# Designing a minibinder against a Bacillaceae DUF3888 protein

The target was a DUF3888 domain-containing protein from Bacillaceae, possibly a single domain of it.

Target sequence: MLTKKLLLLFFGMSLIAGIDSAESKVSQAAVTAKPLEDLSIYFLTPYITKSVLNYYGEKSGSQWWKAKIINVKNLEQGSYYHFLVTVQVETFQGAHNPPYAKDVMTFHIKNDRITLIRYQHYKEKSSPSPRSQSRH

Starting minibinder, 81 residues: MDIKTMFDLLTMLIRFFISIIEKKIDKHGDDDDDDKKFIKELKKMADELKKNPNNPSIMEKLLERLMKALGKFKKRKNADQ

Folding the sequences together gives this model.
């Protein structure tokens, strides 16, 4: 029985195959940035999902899509083992039903230890979130 | 996405995979030669990336190598099933 982290590695193979076939001969920089972002998001998927469910409630039916990495900070330049990664997603209920939001998560990453340190909720044409998260 | 962000993301990914596989080896012993080979390849990629910071051509090459290595790792696990 493989760990949950290793199972995520194996699900990424279909995405990688699709990238190879679709975008050959496009600008080298553009080709590299998108697969790298996609692989990074795929890798963060269980942590993003857990964070979204924790924010909205486990039984909320909240899901996410359209993840983007909006910032990365290396906290230990000499060691390269310690990062902050900020991810933006769009959230929805059930089969893409409202209410919708853009939610921003900051993850502290040290090797294979990943923790959520900040969750920001930005409503989309809806009521303000009843939950708020502050940093100390 | 700028070049520094790409460097940081790729470094983070390589280091994360190294850590996961090292913990797997520590937990189950070190008898799996394929896991040891995978770690050696990842460490070589991390070293090459560190020696060539902010080089888009090197990053593209290493990302392709990383994806190929992940594909070979998945294929081996499927064959063991």
């Amino acid at each position: 029985m493989l760990t949950k982290k290793l199972l995520l590695l194996f699900f990424g193979m279909s995405l990688i195959a699709g990238i190879d076939s679709a975008e050959s001969k496009v600008s080298q920089a553009a080709v590299t940035a998108k697969p790298l972002e996609d692989l990074s998001i795929y890798f963060l998927t269980p942590y993003i999902t857990k964070s979204v469910l924790n924010y909205y409630g486990e039984k909320s039916g909240s899901q996410w899509w359209k993840a983007k990495i909006i910032n990365v900070k290396n906290l230990e330049q000499g060691s390269y083992y310690h990062f902050l990664v900020t991810v933006q997603v769009e959230t929805f209920q059930g089969a893409h039903n409202p209410p919708y939001a853009k939610d921003v998560m900051t993850f502290h990453i040290k090797n294979d230890r990943i923790t959520l340190i900040r969750y920001q909720h930005y409503k989309e044409k809806s009521s303000p979130s009843p939950r708020s998260q502050s940093r100390h | 996405m700028d070049i520094k962000t790409m460097f940081d993301l790729l470094t983070m990914l390589i280091r994360f995979f190294i850590s996961i596989i090292e913990k797997k080896i520590d937990k189950h012993g070190d008898d799996d030669d394929d896991d040891k080979k995978f770690i050696k390849e990842l460490k070589k990629m991390a070293d090459e990336l560190k020696k060539n910071p902010n080089n888009p051509s090197i990053m593209e090459k290493l990302l392709e190598r990383l994806m190929k290595a992940l594909g070979k790792f998945k294929k081996r696990k499927n064959a063991d099933q």

Every structure and binding outcome described here came from computation, and none was measured.

## The middle of helix 1 and its neighbors

Trial 1 made L13V/S19N/K50R in the starting design, the initial running best. The binder's Leu13 had rested on target Leu39 and Phe43, Ser19 had touched Asn111 and hydrogen-bonded to Asp112, and Lys50 had leaned on Tyr80. The modelled interaction got much weaker, and the mutations were dropped. The binder shifted, with Val13 reaching only Leu39, Asn19 bonding to the backbone of target Asn111, and Arg50 leaving Tyr80. Lost aromatic packing may have contributed, though no single mutation could be blamed.

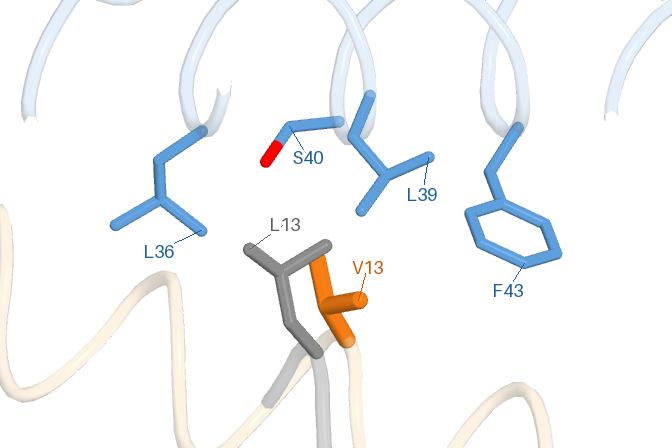
L13V beside target Leu39 and Phe43, with the old side chain in gray, the new one in orange and target residues in blue. Here and below, any dashes link polar atoms that lie close in one sampled model; a bond that most other predictions lack is treated as absent in the text.

Trial 2 tried D8S/M59L, where the binder's Asp8 had lain against target Val72 and Phe83, and Met59 had grazed Thr32. This variant came out behind in the prediction. Ser8 only brushed Phe83, Leu59 had no lasting contact, and the repositioned binder lost packing elsewhere along helix 1. Serine was perhaps too short to fill the space against the target's strands.

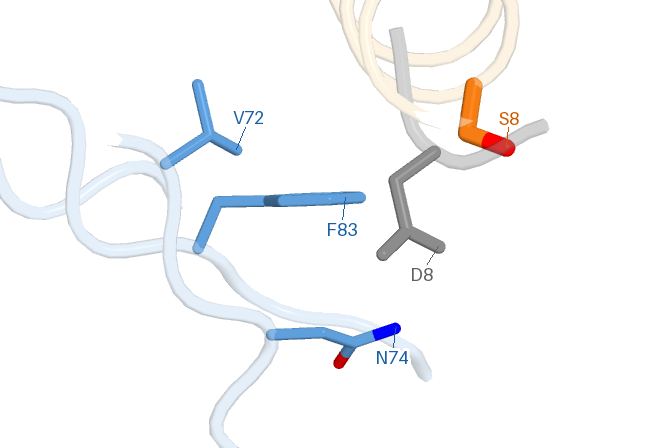
D8S with target Val72, Asn74 and Phe83.

In trial 3, F17L replaced a helix 1 phenylalanine that had no consistent contact with the target. The design was predicted to bind more tightly and became the running best. Leu17 settled against target Phe43, and the binder's Leu9 reached Ser40, although a few contacts disappeared, including the hydrogen bond from binder Ser19 to Asp112. The smaller, more flexible leucine probably fitted beside Phe43 where a rigid ring could not.

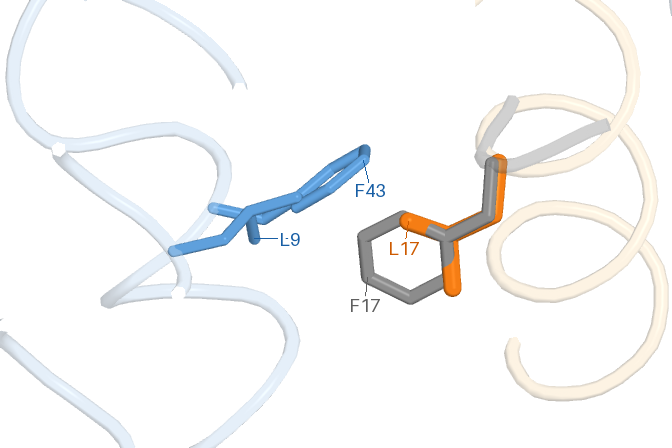
F17L with target Leu9 and Phe43.

## Helix 3 and the ends of helix 1

Trial 4 introduced L63P at a helix 3 position that had touched target Leu36. The modelled interaction got weaker. Pro63 made no lasting contact, and the binder moved. Proline lacks the backbone hydrogen that a helix needs for its regular bonding, so it probably distorted helix 3 as well as removing a hydrophobic contact.

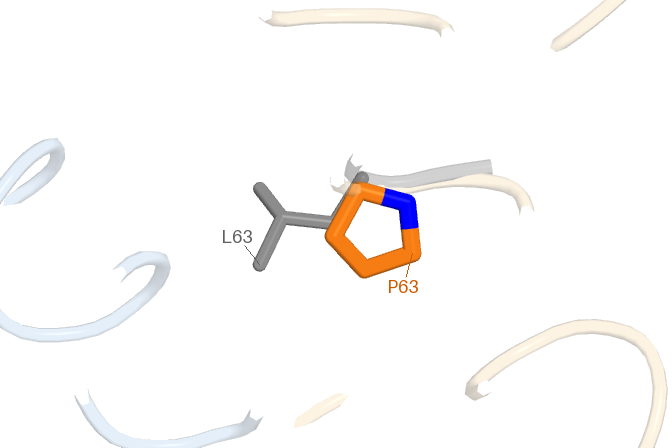
L63P, with the old binder laid onto the new pose and no target residue close enough to be drawn.

Trial 5 made L70E further along that helix, where the binder's Leu70 had no persistent target contact in the running best. The variant fell far behind in the prediction, and the binder could no longer be placed reliably. Direct contacts did not explain this. The leucine may have supported the binder's fold or a greasy edge of the interface, and a charge would suit neither.

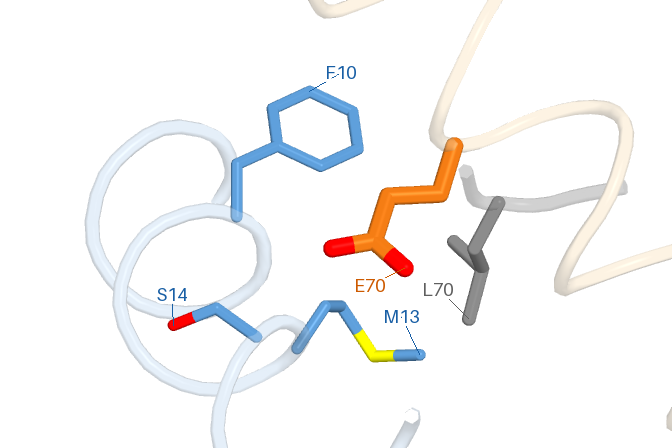
L70E laid onto the earlier design's pose, near target Phe10, Met13 and Ser14.

Trial 6 paired F16H/K74L. The binder's Phe16 had sat against target Asp112 and Ile114, while Lys74 had no regular partner. The pair was predicted to bind much more weakly. Even so, His16 hydrogen-bonded to target Tyr47 and the Asn111 backbone, and Leu74 found target Phe11. The binder had moved and lost several contacts near its N-terminus, so the new bonds may have come at the price of a poorer overall fit.

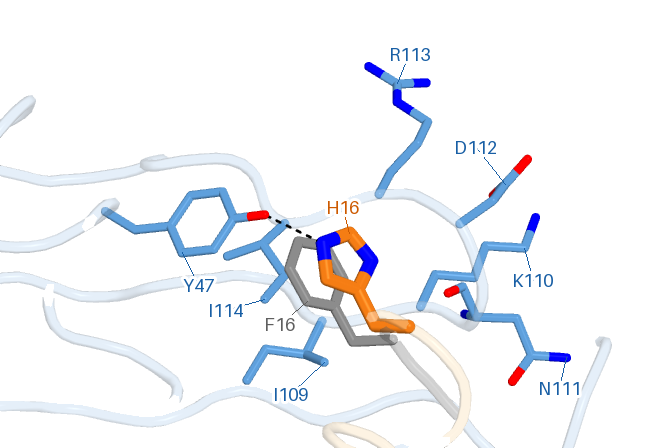
F16H among target Tyr47, Asn111, Asp112, Arg113 and Ile114.

Trial 7 combined M1L/L10V/S57G. On the binder, Met1 had touched target Glu37, Leu10 had met Leu36, and Ser57 had no stable contact. The modelled interaction weakened sharply, and no dependable binding position emerged. Valine and glycine both favor helices less than the residues they replaced, which could have loosened the fold, but the three effects were not separated.

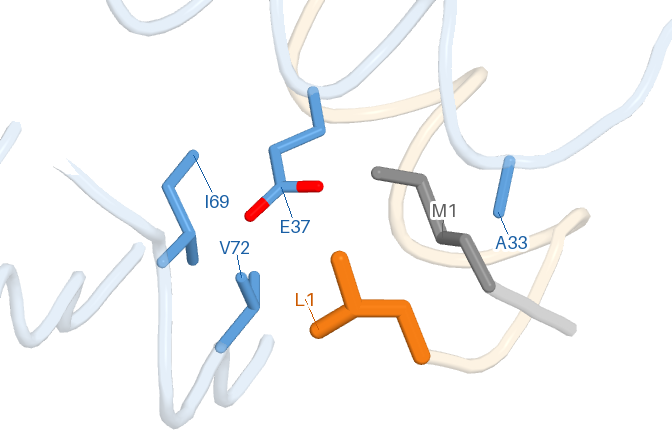
M1L with target Ala33, Glu37, Ile69 and Val72.

Trial 8 returned to the binder's Leu70, still without a regular target partner, with L70A. It came out behind in the prediction. Ala70 also stayed clear of the target, and the binder shifted, bringing its Leu17 against target Phe10. Alanine is uncharged and comfortable in a helix, so this milder loss suggested that leucine's hydrophobic bulk mattered in itself.

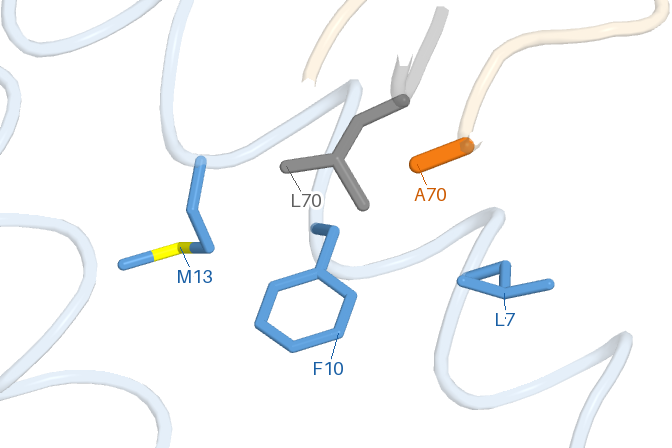
L70A near target Leu7, Phe10 and Met13.

Trial 9 made K23Y/S57H/L66S. The binder's Lys23 had formed a salt bridge with target Asp112, Ser57 had no lasting contact, and Leu66 had skimmed Leu39. Predicted binding became far weaker, with no trustworthy placement of the binder. That left no contacts to interpret, though a polar serine at 66 might have undermined the hydrophobic face of helix 3.

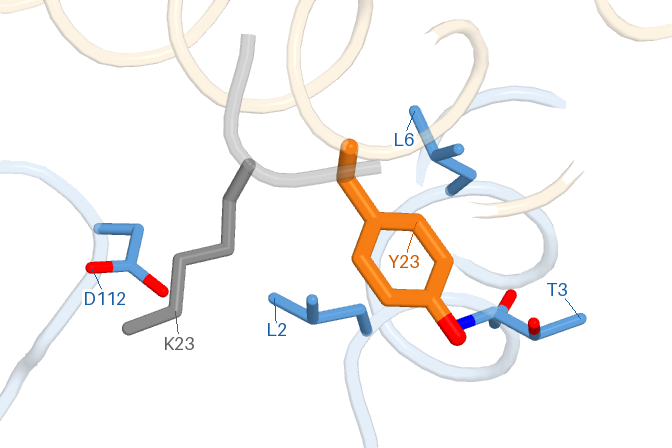
K23Y laid onto the earlier design's pose, near target Leu2, Thr3, Leu6 and Asp112.

## The target's Tyr80 and Tyr81 loop

Trial 10 applied T11A/R15N/K43E. The binder's Thr11 had touched target Phe83 and Arg15 had lain along Tyr81, while Lys43 in helix 2 had no steady partner. The modelled interaction got stronger, and all three mutations entered the running best. Ala11 nestled against Tyr80, and Asn15 hydrogen-bonded to that tyrosine's backbone while still touching Tyr81. Glu43 remained off the interface. The binder's Phe7 also regained Tyr80, and Asp8 regained Phe83. Shorter side chains at 11 and 15 plausibly let the loop sit closer, although neither was tested alone.

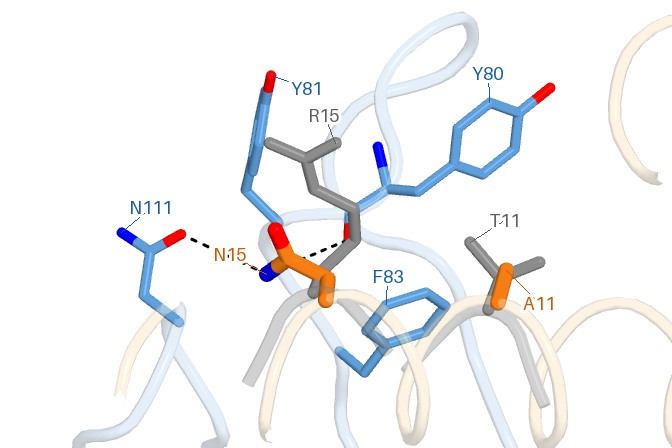
R15N and T11A with target Tyr80, Tyr81, Phe83 and Asn111.

Trial 11 tested F7I/K74L, with the binder's Phe7 starting against target Tyr80 and Lys74 against target Ile16. The pair was predicted to bind more weakly. In a shifted arrangement, Ile7 still touched Tyr80, but Leu74 had no firm contact. Either the loss of ring-to-ring packing or the loss of the long lysine could have been responsible.

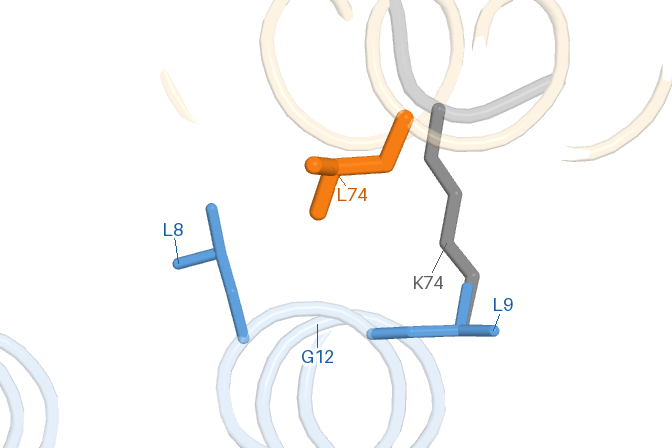
K74L near target Leu8, Leu9 and Gly12, with the old binder laid onto the new pose.

## The target helix from Thr32 to Phe43

Trial 12 brought together I20L/L63F/L70H. The binder's Ile20 had lightly touched target Leu7 and Asp112, Leu63 had covered Thr32, Pro35 and Leu36, and Leu70 now lay against target Ile19 and Leu39. The variant came out far behind in the prediction. Leu20 still grazed Asp112 and Phe63 added Leu39, but His70 lost its hold as the binder moved. Given the earlier results at position 70, histidine was the likeliest cause.

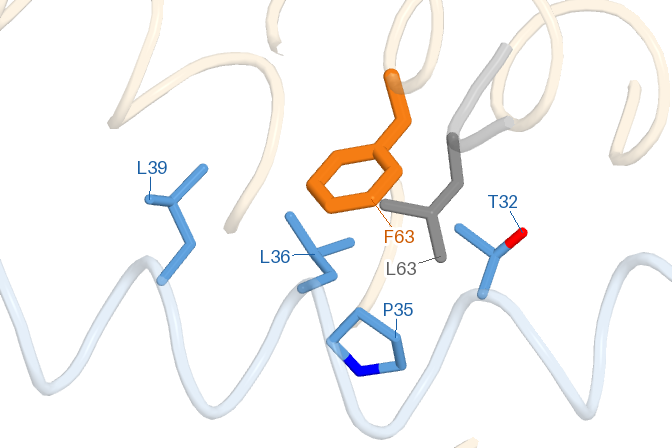
L63F with target Thr32, Pro35, Leu36 and Leu39.

Trial 13 made L13D/K23T. The binder's Leu13 had contacted target Leu39, Ser40 and Phe43, and Lys23 still held its salt bridge to Asp112. This design was predicted to bind more tightly and took over as the running best. Asp13 hydrogen-bonded to Ser40 while staying against Phe43, and Thr23 hydrogen-bonded to Asp112. The binder's Met12 also reached Val85, and its Leu66 settled onto Leu39. Putting a charge among hydrophobic residues is usually costly, but the serine hydroxyl may have compensated by giving aspartate a partner. The two mutations shared the credit.

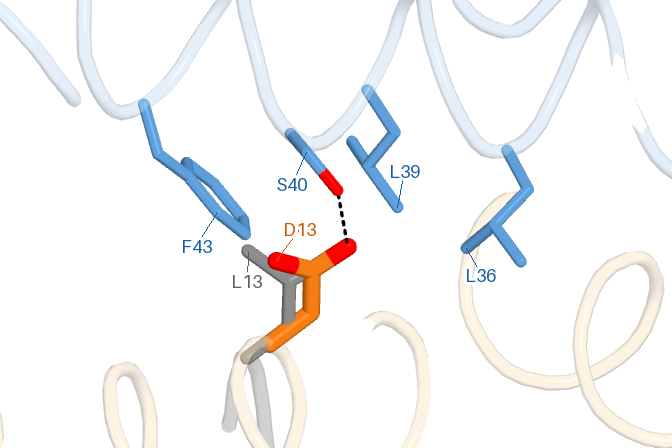
L13D with target Leu36, Leu39, Ser40 and Phe43.

Trial 14 tried D13W/H28F/L66A. The binder's Asp13 had bonded to target Ser40 and touched Phe43, His28 had no regular contact, and Leu66 had rested on Leu39. The modelled interaction got weaker. Trp13 kept a hydrogen bond to Ser40 and extended to Leu44 and Ile114, while Phe28 and Ala66 had no lasting partners. The binder shifted, and its Phe16 and Leu17 both lost target Phe43, suggesting that the large ring crowded out its neighbors.

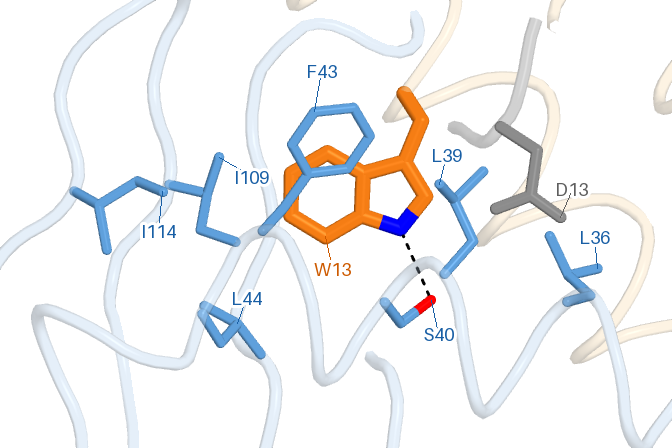
D13W with target Ser40, Phe43, Leu44 and Ile114.

Trial 15 changed the center of helix 1 with M12K/D13N/F16Y. The binder's Met12 had lain on target Phe83, Val85 and Ile109, Asp13 on Ser40 and Phe43, and Phe16 on Phe43, Asp112 and Ile114. Binding was predicted to be much weaker. In the displaced binder, Lys12 and Tyr16 had no steady contacts, and Asn13 merely brushed target Met13, Leu36 and Leu39. A charge and a hydroxyl facing largely hydrophobic patches probably disrupted the fit.

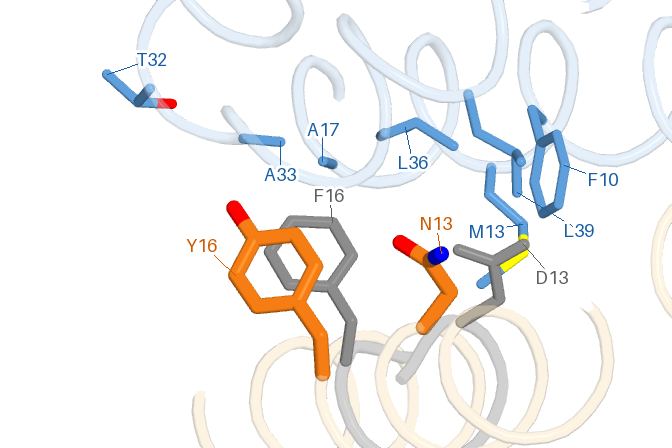
F16Y and D13N near target Phe10, Met13, Leu36 and Leu39, with the old binder laid onto the new pose.

## The Asn111 loop and the first half of helix 3

Trial 16 introduced N15A/P56R/M67I. The binder's Asn15 had touched target Tyr80 and Tyr81 and hydrogen-bonded to Asn111, Pro56 had met Ala29, and Met67 had grazed target Leu15 and Pro35. The result came out behind in the prediction. Ala15 kept only Tyr81, Arg56 lost contact, and Ile67 brushed Pro35 and Leu39. Binder residues Phe7, Ala11 and Lys50 all slipped off Tyr80, hinting that Asn15 had helped hold the tyrosine loop in place.

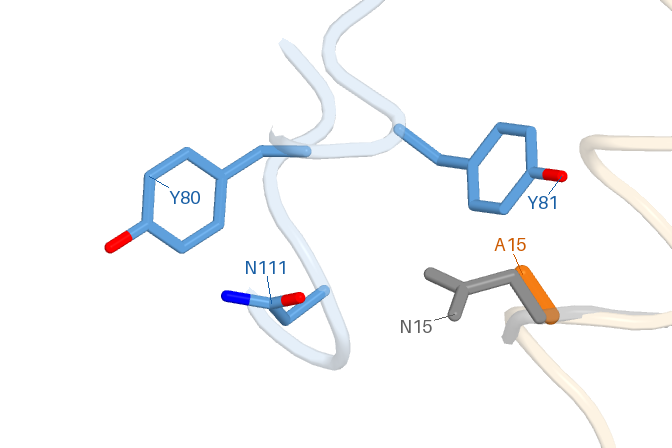
N15A with target Tyr80, Tyr81 and Asn111.

Trial 17 tested S19N alone, replacing a serine that had touched target Asn111 and Asp112. The modelled interaction was essentially unchanged, so the serine stayed. Asn19 bonded to the Asn111 backbone and still touched Asp112, while gains and losses elsewhere seemed to cancel. Although the background differed, this made S19N an unlikely cause of the large drop in trial 1.

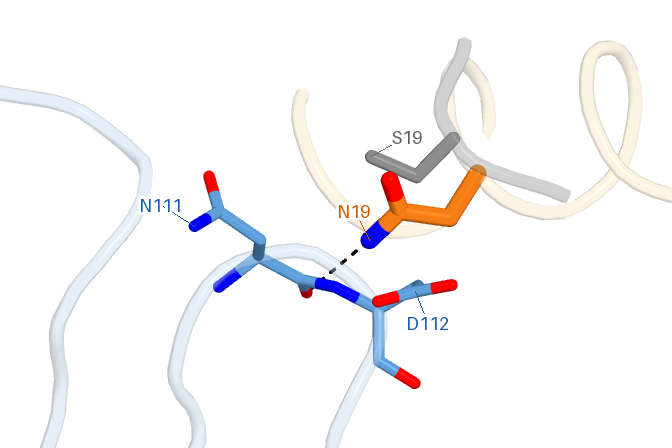
S19N with target Asn111 and Asp112.

Trial 18 isolated L63F, where leucine had covered target Thr32, Pro35 and Leu36. It came out about level in the prediction and was not kept. Phe63 added target Ile19 and Leu39, but the binder's Leu66 lost Leu39, so the ring apparently took over some of its neighbor's work. This strengthened the suspicion that His70 had caused the loss in trial 12.

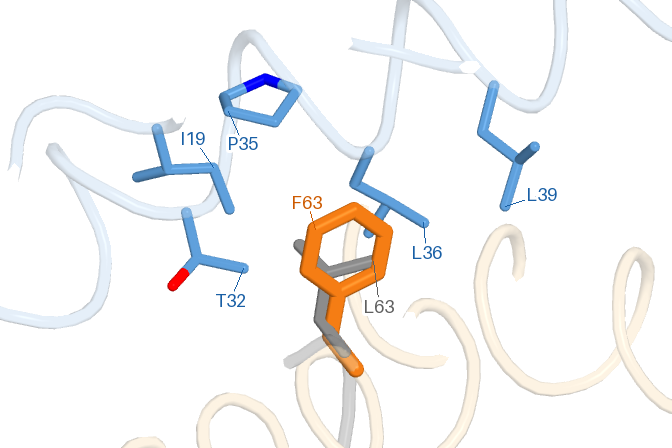
L63F with target Ile19, Thr32, Pro35, Leu36 and Leu39.

Trial 19 made S57A at a helix 3 position without a consistent target contact. Predicted binding stayed about the same, and the running best stood. Ala57 also remained off the interface, which probably explained the neutral result, although the binder moved and its Lys74 lost a hydrogen bond to the backbone of target Met13.

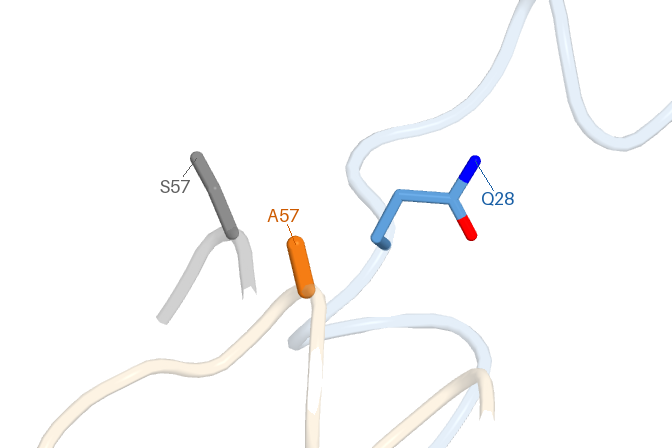
S57A near target Gln28.

## The whole interface

The best design overall came from trial 13 and carried T11A/L13D/R15N/F17L/K23T/K43E. It was predicted to bind much more tightly than the starting design, with a confidently modelled interface.

Final sequence: MDIKTMFDLLAMDINFLISIIETKIDKHGDDDDDDKKFIKELEKMADELKKNPNNPSIMEKLLERLMKALGKFKKRKNADQ

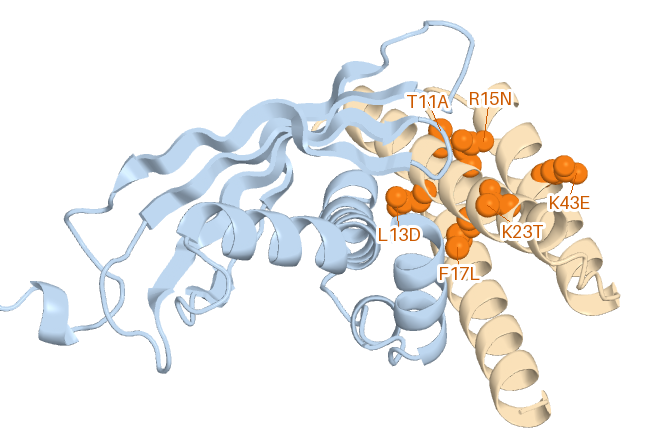
The final complex, with the target in pale blue, the binder in pale orange and side chains that differ from the start as orange spheres.

The predictions favor a hydrophobic stripe along binder helix 1. Met6, Leu9 and Leu10 gather around target Leu36, Met12 covers Phe83, Val85 and Ile109, and Phe16 and Leu17 share Phe43. Leucine at 17 has the clearest support, as the only gain from a single mutation.

Beside that stripe, the models favor compact side chains, with polar groups where the target offers a partner. Binder Asp13 pairs with target Ser40, Asn15 with Asn111, and Thr23 with Asp112, while small Ala11 joins Phe7 against Tyr80. These choices were tested in combinations, so their individual worth is uncertain. Serine and asparagine serve about equally at binder position 19.

On helix 3, the predictions favor leucine or phenylalanine at 63, facing target Pro35 and Leu36. They also favor keeping Leu70, even when it makes no direct contact, and probably Leu66. They argue against proline at 63 and against small or polar residues at 70. More tentatively, they discourage a charge at 12, polar rings at 16 and a bulky ring at 13, where added contacts came with the loss of the neighboring residues' grip on Phe43.